# Minibinder variants against a streptococcal DUF5085 family protein

The target is a DUF5085 family protein from Streptococcus.

Target sequence: MAELLEGRNQTLTLSNVWSIDYTVEADKIGIAFKDALDSITAAGYTLKTDLFYSTPQVEGHDGMLDITVYLPVNEDYLGEEVELAEFNSYFSISTMYGVRTSSTKPEDFDKALDRLQAMLLEDKCQEASPIFFMSSKINGTVYTDIRIGVRFE

Starting binder sequence: GSDEAYRRQLATLKEGGSDIQLSRFLRELAEARETGRRPITAEQAREAIAVLESNPDHQESPVGRALLEELKKYAQ

Modelled complex:
Amino acid sequence: MAELLEGRNQTLTLSNVWSIDYTVEADKIGIAFKDALDSITAAGYTLKTDLFYSTPQVEGHDGMLDITVYLPVNEDYLGEEVELAEFNSYFSISTMYGVRTSSTKPEDFDKALDRLQAMLLEDKCQEASPIFFMSSKINGTVYTDIRIGVRFE
Amino acid sequence: GSDEAYRRQLATLKEGGSDIQLSRFLRELAEARETGRRPITAEQAREAIAVLESNPDHQESPVGRALLEELKKYAQ
Repeated sequence: MAELLEGRNQTLTLSNVWSIDYTVEADKIGIAFKDALDSITAAGYTLKTDLFYSTPQVEGHDGMLDITVYLPVNEDYLGEEVELAEFNSYFSISTMYGVRTSSTKPEDFDKALDRLQAMLLEDKCQEASPIFFMSSKINGTVYTDIRIGVRFE
Repeated sequence: GSDEAYRRQLATLKEGGSDIQLSRFLRELAEARETGRRPITAEQAREAIAVLESNPDHQESPVGRALLEELKKYAQ
């Protein structure tokens, strides 16, 4: 097992990204993923890499969470609209901090978020983006990177 | 245009659309207000409210209730 670590000064750069915004109950995020994937597939796009999501705040409101689902696709814009969605030919966050966990338990996500916040305080930097949750599967194990763009004052 | 997009959303509501489809409509309406856009008319908002209120499943859903509240802001 490769060691899961904190990461500083990471970059996220993608091309051809669909974005779809949702307000969902926290246990319905997977349904939003399916809806987003179905939407771009119906318009003729294919995923290039795993989809991911962001939220401006980890605290919800009235039992709901605002999220954006991001779908990197192989195709340049085909001219066909995806309803209530946005296409960006270029997506980049130049400087990110992140913490990786192999757990899906809410308390372990909270621990990772706490560690991420501590890293920002240690380095005296500020949040500069929403919080991203990016999952990947490596040798059969699912990992989630919790990442945020930072700005140095 | 925006009239065609509204008609598709209204059709979704009439068919008893899932909370996830209502969620996307809610986010568009809320984001449009935050940026000063008006994607639907007051008349269209009243029409959508009537459809939403006619289905009790949407009244039991937090997303459905939030959408109803957002539409009411447009209906004024």

All structures and effects described here come from computational prediction, and none has been confirmed by experiment.

## 1. Mutant I20N/Q21W

Both changes lie in binder helix 2, where Ile20 rests against the target's Tyr22, Ile31, Ala32 and Asp35, and Gln21 has no stable partner. The mutant underperforms the starting baseline by a wide margin in silico and cannot be placed reliably on the target. A polar asparagine probably suits this largely hydrophobic patch poorly, although the tryptophan may also contribute.

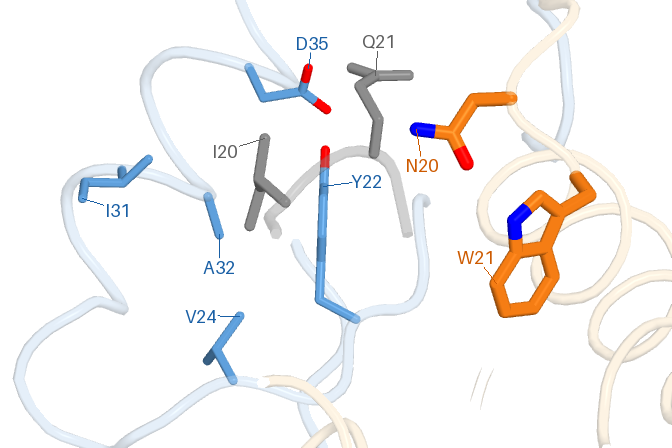
I20N and Q21W superimposed on the baseline pose near target Tyr22, Ile31, Ala32 and Asp35, with old side chains gray, new ones orange and target residues blue. These views use one predicted model apiece and draw its polar contacts as dashes; the description keeps to bonds found in a majority of the models.

## 2. Mutant E31K

Glu31 of helix 2 lies against target Asp21, placing like charges together. With lysine here, computed binding goes up sharply. Lys31 forms a salt bridge with Asp21, so the likely cause is repulsion turned into attraction. Binder Ser23 also gains a backbone-to-backbone hydrogen bond with target Thr23, while binder Glu28 now sits near Asp21. E31K enters the baseline.

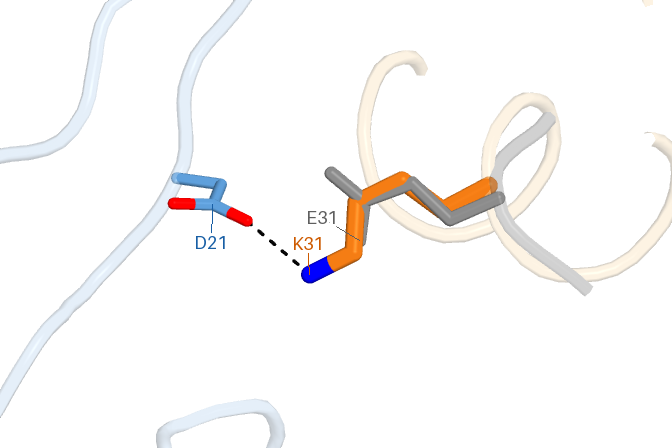
E31K beside target Asp21.

## 3. Mutant T35R

Thr35, further along helix 2, makes no lasting contact with the target. Arginine leaves computed binding essentially unchanged, and the baseline stands. The longer side chain finds no steady partner either, which may explain why its charge adds nothing in this mutant.

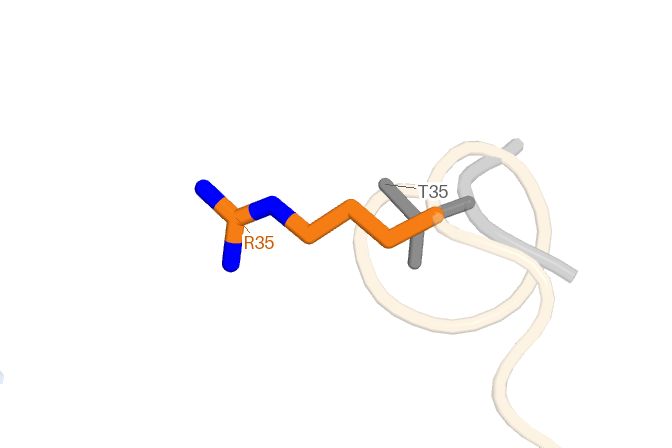
T35R, with no target residue near enough to be shown.

## 4. Mutant L26Y

Leu26 in helix 2 leans on target Thr23. The tyrosine mutant performs on a par with the baseline in silico and is not retained. Tyr26 touches the same threonine, and binder Arg27 trades a salt bridge to target Asp66 for one to Asp21. Either side chain seems adequate to cover Thr23.

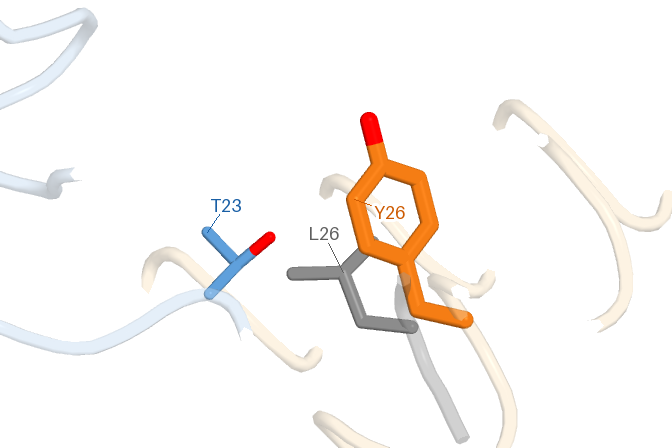
L26Y next to target Thr23.

## 5. Mutant I20Y/R24T/L26T

In helix 2, Ile20 occupies the hydrophobic patch and Leu26 meets target Thr23. Binder Arg24 lies across the target's Ile20 and Tyr22, forms a salt bridge with its Asp35, and hydrogen-bonds to its Ser39 and the backbone of its Glu83. Together the changes are expected to reduce affinity greatly, and no dependable binding mode emerges. Threonine is too short to reproduce the arginine's network and tyrosine may crowd the patch, but the effects cannot be separated.

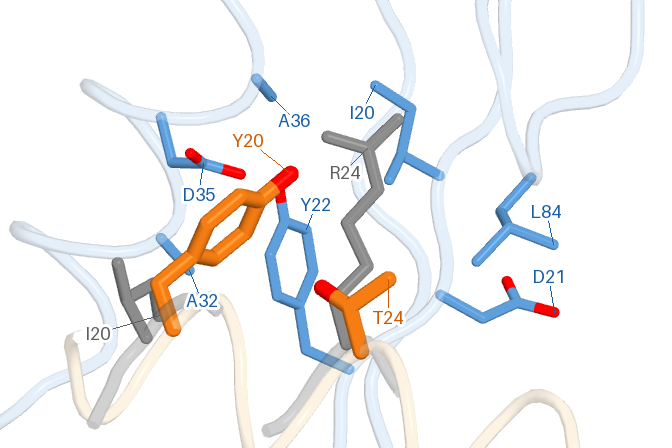
I20Y and R24T overlaid on the baseline pose, near target Ile20, Tyr22, Ala32 and Asp35.

## 6. Mutant Q9E/R24K/R27E

Gln9 of helix 1 touches target Leu84, and binder Arg24 holds its network around target Asp35. Binder Arg27 lies along the target's Asp21 and Tyr22 and pairs with its Asp66. Computed binding falls steeply, leaving the binder's position uncertain. The new glutamates plausibly face repulsion from an acidic surface, while lysine keeps the charge of Arg24 without its branched hydrogen-bonding group.

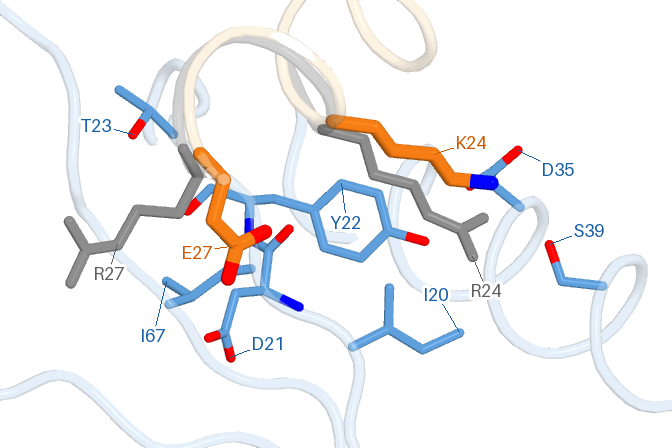
R24K and R27E mapped onto the baseline pose, with target Asp21, Tyr22, Asp35 and Ser39.

## 7. Mutant R24K/R27Y/A66L

The binder arginines that pair with target Asp35 and Asp66 change together with Ala66 of helix 5, which only grazes target Met64. In silico, this mutant badly underperforms the baseline, and its placement is unreliable. Disruption of the arginine contacts is a reasonable explanation, though a cost from the larger leucine cannot be excluded.

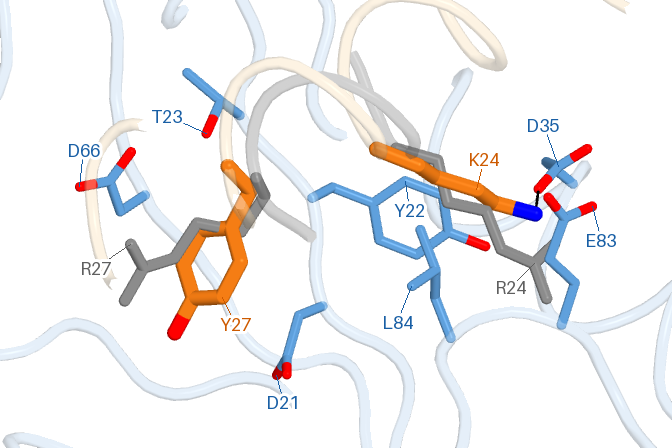
R24K and R27Y with target Asp21, Tyr22, Asp35, Asp66 and Glu83.

## 8. Mutant L26Y/E28Y

On helix 2, Leu26 contacts target Thr23, while Glu28 touches target Leu84 and sits near the like charge of Asp21. The pair of tyrosines is expected to enhance affinity, and both join the baseline. Each keeps its predecessor's packing partner. Binder Arg24 and Phe25 now also reach Leu84, and Arg27 gains a salt bridge to Asp21. Since L26Y alone is neutral, E28Y probably supplies the benefit by removing a repulsive charge and setting a ring against the leucine.

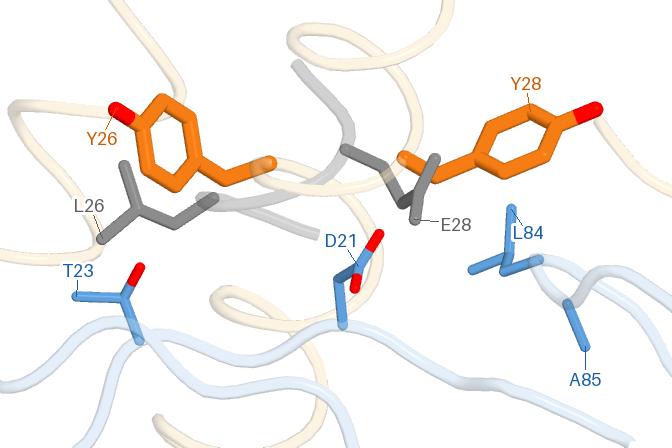
E28Y and L26Y among target Asp21, Thr23, Leu84 and Ala85.

## 9. Mutant R24L/Y26R/Y28S

These changes replace binder Arg24, the partner of target Asp35, and the tyrosines resting on target Thr23 and Leu84. A large drop in computed binding follows, with no trustworthy pose. Leucine cannot make the arginine's polar bonds and serine offers Leu84 little surface, so several losses may be compounding.

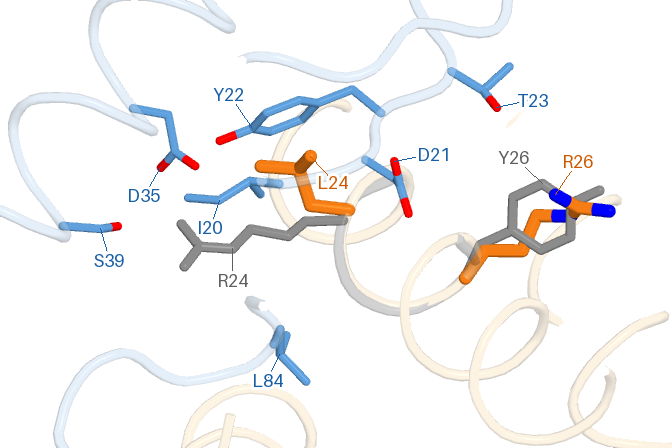
R24L and Y26R placed on the baseline pose, near target Tyr22, Thr23, Asp35 and Ser39.

## 10. Mutant S23Q/R24D/F25Y

Along helix 2, Ser23 hydrogen-bonds to the backbone of target Thr23, Arg24 pairs with target Asp35, and Phe25 touches target Leu84. The mutant falls far short of the baseline in silico, and its binding geometry is unresolved. Aspartate at position 24 would probably repel Asp35, and glutamine may not fit the serine's space, but neither effect is isolated.

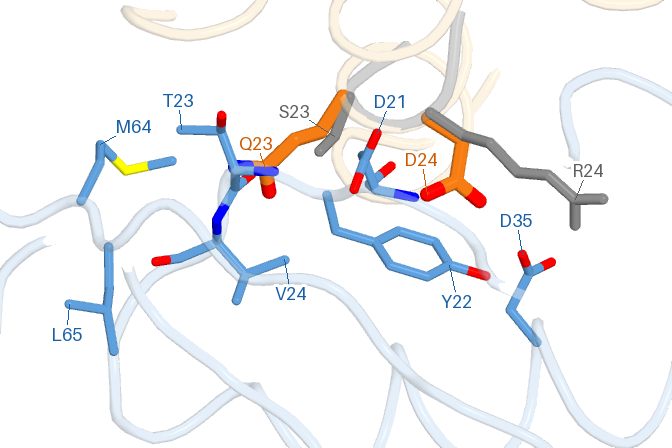
R24D and S23Q superimposed on the baseline pose, with target Tyr22, Thr23, Val24 and Asp35.

## 11. Mutant I20V

Binder Ile20, seated against target Tyr22, Ile31, Ala32 and Asp35, is shortened by one carbon. Predicted affinity stays about level, and the baseline keeps isoleucine. Valine loses Ala32 but holds the other contacts, suggesting that a compact, branched hydrophobic residue is sufficient.

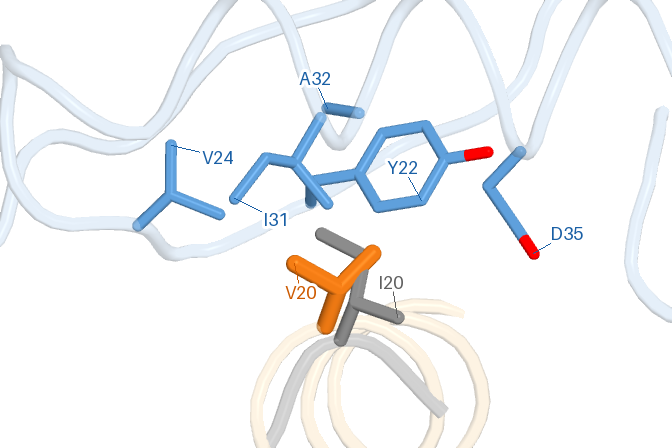
I20V against target Tyr22, Val24, Ile31, Ala32 and Asp35.

## 12. Mutant Q9L/S23A

In the baseline, binder Gln9 hydrogen-bonds to target Glu83 and touches Leu84, while binder Ser23 bonds to the backbone of target Thr23. Computed binding goes down markedly. Leu9 has no persistent contact, Ala23 merely brushes the target strand, and binder Arg27 loses its bonds to target Asp21 and the Tyr22 backbone. Both changes remove hydrogen-bonding groups, and this mutant alone cannot apportion the loss.

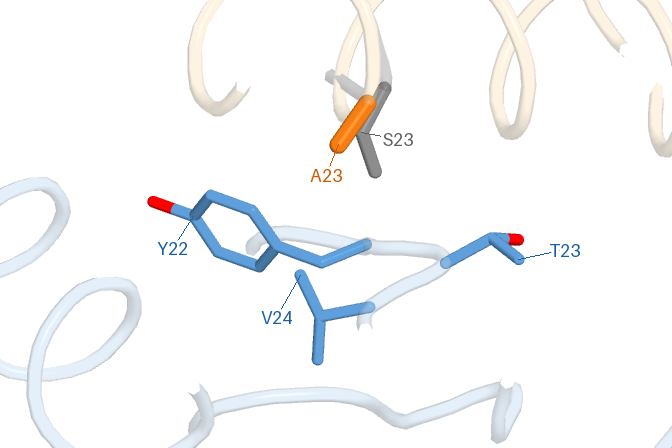
S23A beside target Tyr22, Thr23 and Val24.

## 13. Mutant I20V/F25W/R27I

Binder Ile20 covers the hydrophobic patch and Phe25 meets target Leu84. Binder Arg27 forms salt bridges with target Asp21 and Asp66 and hydrogen bonds with the backbone of Tyr22 and Ile67. Affinity is expected to be much reduced. Val20 and Trp25 preserve the packing, but Ile27 lies on the strand without polar bonds, and binder Lys31 loses a salt bridge to target Glu86. With I20V tolerated alone, R27I is the likeliest cause, although F25W is not tested separately.

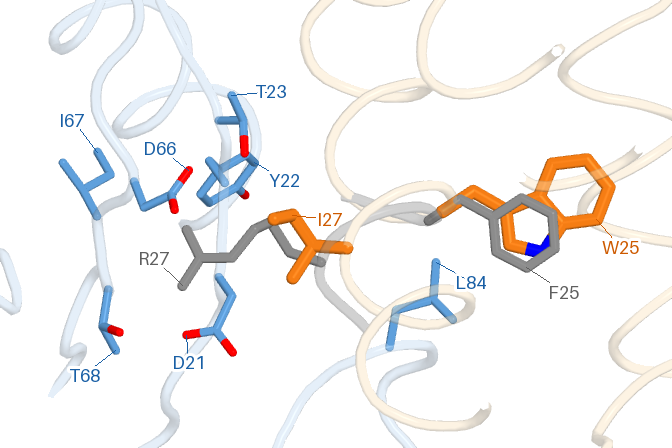
R27I and F25W with target Asp21, Tyr22, Asp66, Ile67 and Leu84.

## 14. Mutant A5V/T35R/H58Y

Ala5 in helix 1 touches target Glu83, whereas Thr35 in helix 2 and His58 in helix 4 have no regular partners. The mutant outperforms the baseline in silico, and all three changes are carried forward. Arg35 forms a salt bridge with target Glu86, Val5 only skims Glu83 and Leu84, and Tyr58 makes no steady contact. Binder Pro62 also settles against target Met64. The salt bridge may help, but T35R alone is neutral on an earlier baseline, so no single change can be credited.

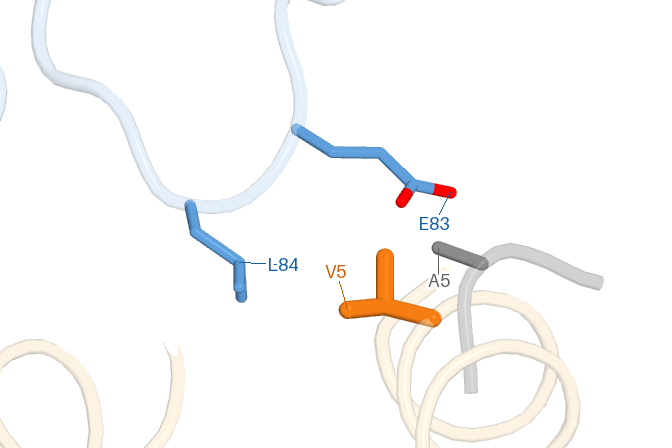
A5V near target Glu83 and Leu84.

## 15. Mutant I20W

Tryptophan replaces binder Ile20 at its site against target Tyr22, Ile31, Ala32 and Asp35. Computed binding drops heavily. Trp20 retains only Ile31, and binder Arg27 loses its bonds to target Asp21 and the backbone of Tyr22 and Ile67. The indole is probably too bulky for the patch and may displace helix 2.

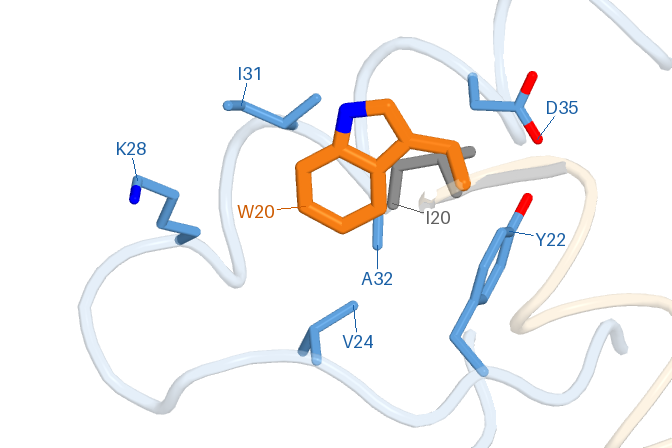
I20W among target Tyr22, Lys28, Ile31, Ala32 and Asp35.

## 16. Mutant P62K

Pro62 of helix 5 rests on target Met64. Lysine makes no appreciable difference to predicted affinity and is not adopted. Lys62 keeps the Met64 contact, touches target Asp62 and hydrogen-bonds to its backbone. The contacts do not explain why these additions bring no gain.

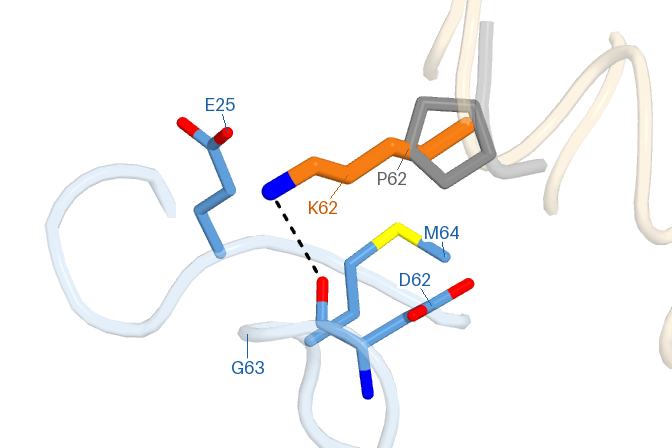
P62K near target Glu25, Asp62, Gly63 and Met64.

## 17. Mutant S23A

This change removes the hydroxyl through which binder Ser23 bonds to the backbone of target Thr23. The mutant strongly underperforms in silico. Ala23 makes only glancing contact with the strand, binder Arg27 again loses its bonds to target Asp21 and the Tyr22 backbone, and binder Gln9 leaves target Leu84. The hydroxyl appears to hold helix 2 in register, and its loss could suffice to explain mutant 12.

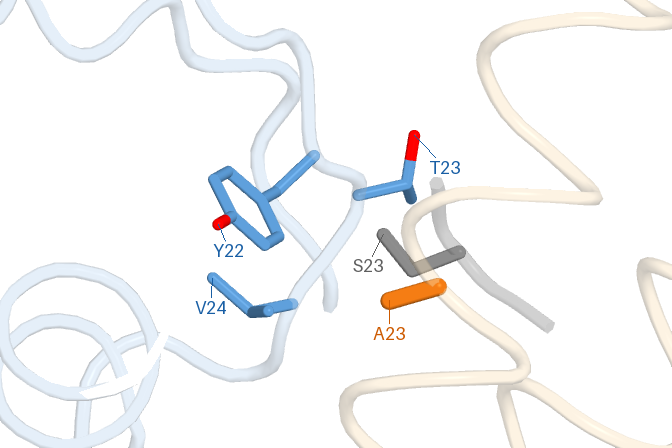
S23A alongside target Tyr22, Thr23 and Val24.

## The final design and what the target favors

The best design is mutant 14, which carries A5V, L26Y, E28Y, E31K, T35R and H58Y. It far outperforms the start in silico, and its interface is predicted with confidence.

Final binder sequence: GSDEVYRRQLATLKEGGSDIQLSRFYRYLAKARERGRRPITAEQAREAIAVLESNPDYQESPVGRALLEELKKYAQ

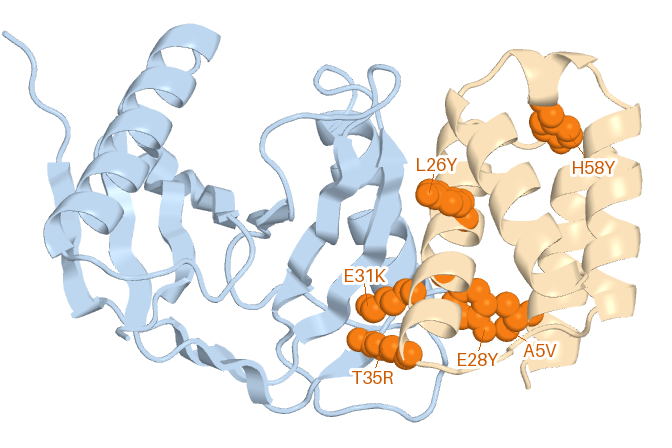
The final complex, with the target pale blue, the binder pale orange and side chains that differ from the start as orange spheres.

The predictions favor an interface carried by binder helix 2. Position 20 suits a compact hydrophobic residue, isoleucine or valine, against target Tyr22 and Ile31. Position 23 calls for serine's hydrogen bond to the target backbone. Arginines at 24 and 27 link the target's Asp35, Asp21 and Asp66 with nearby backbone groups, and every mutant replacing either fares far worse, though always with other changes present.

Around this core, the predictions favor complementing the target's acidic surface: lysine at 31 facing Asp21 and Glu86, an uncharged tyrosine at 28 against Leu84, and possibly arginine at 35 near Glu86. Binder Arg8 and Gln9 add contacts to target Glu83, while position 26 accepts leucine or tyrosine and position 62 proline or lysine. They disfavor acidic side chains near target Asp21, a bulky ring at position 20, and loss of the polar bonds made by positions 23, 24 and 27.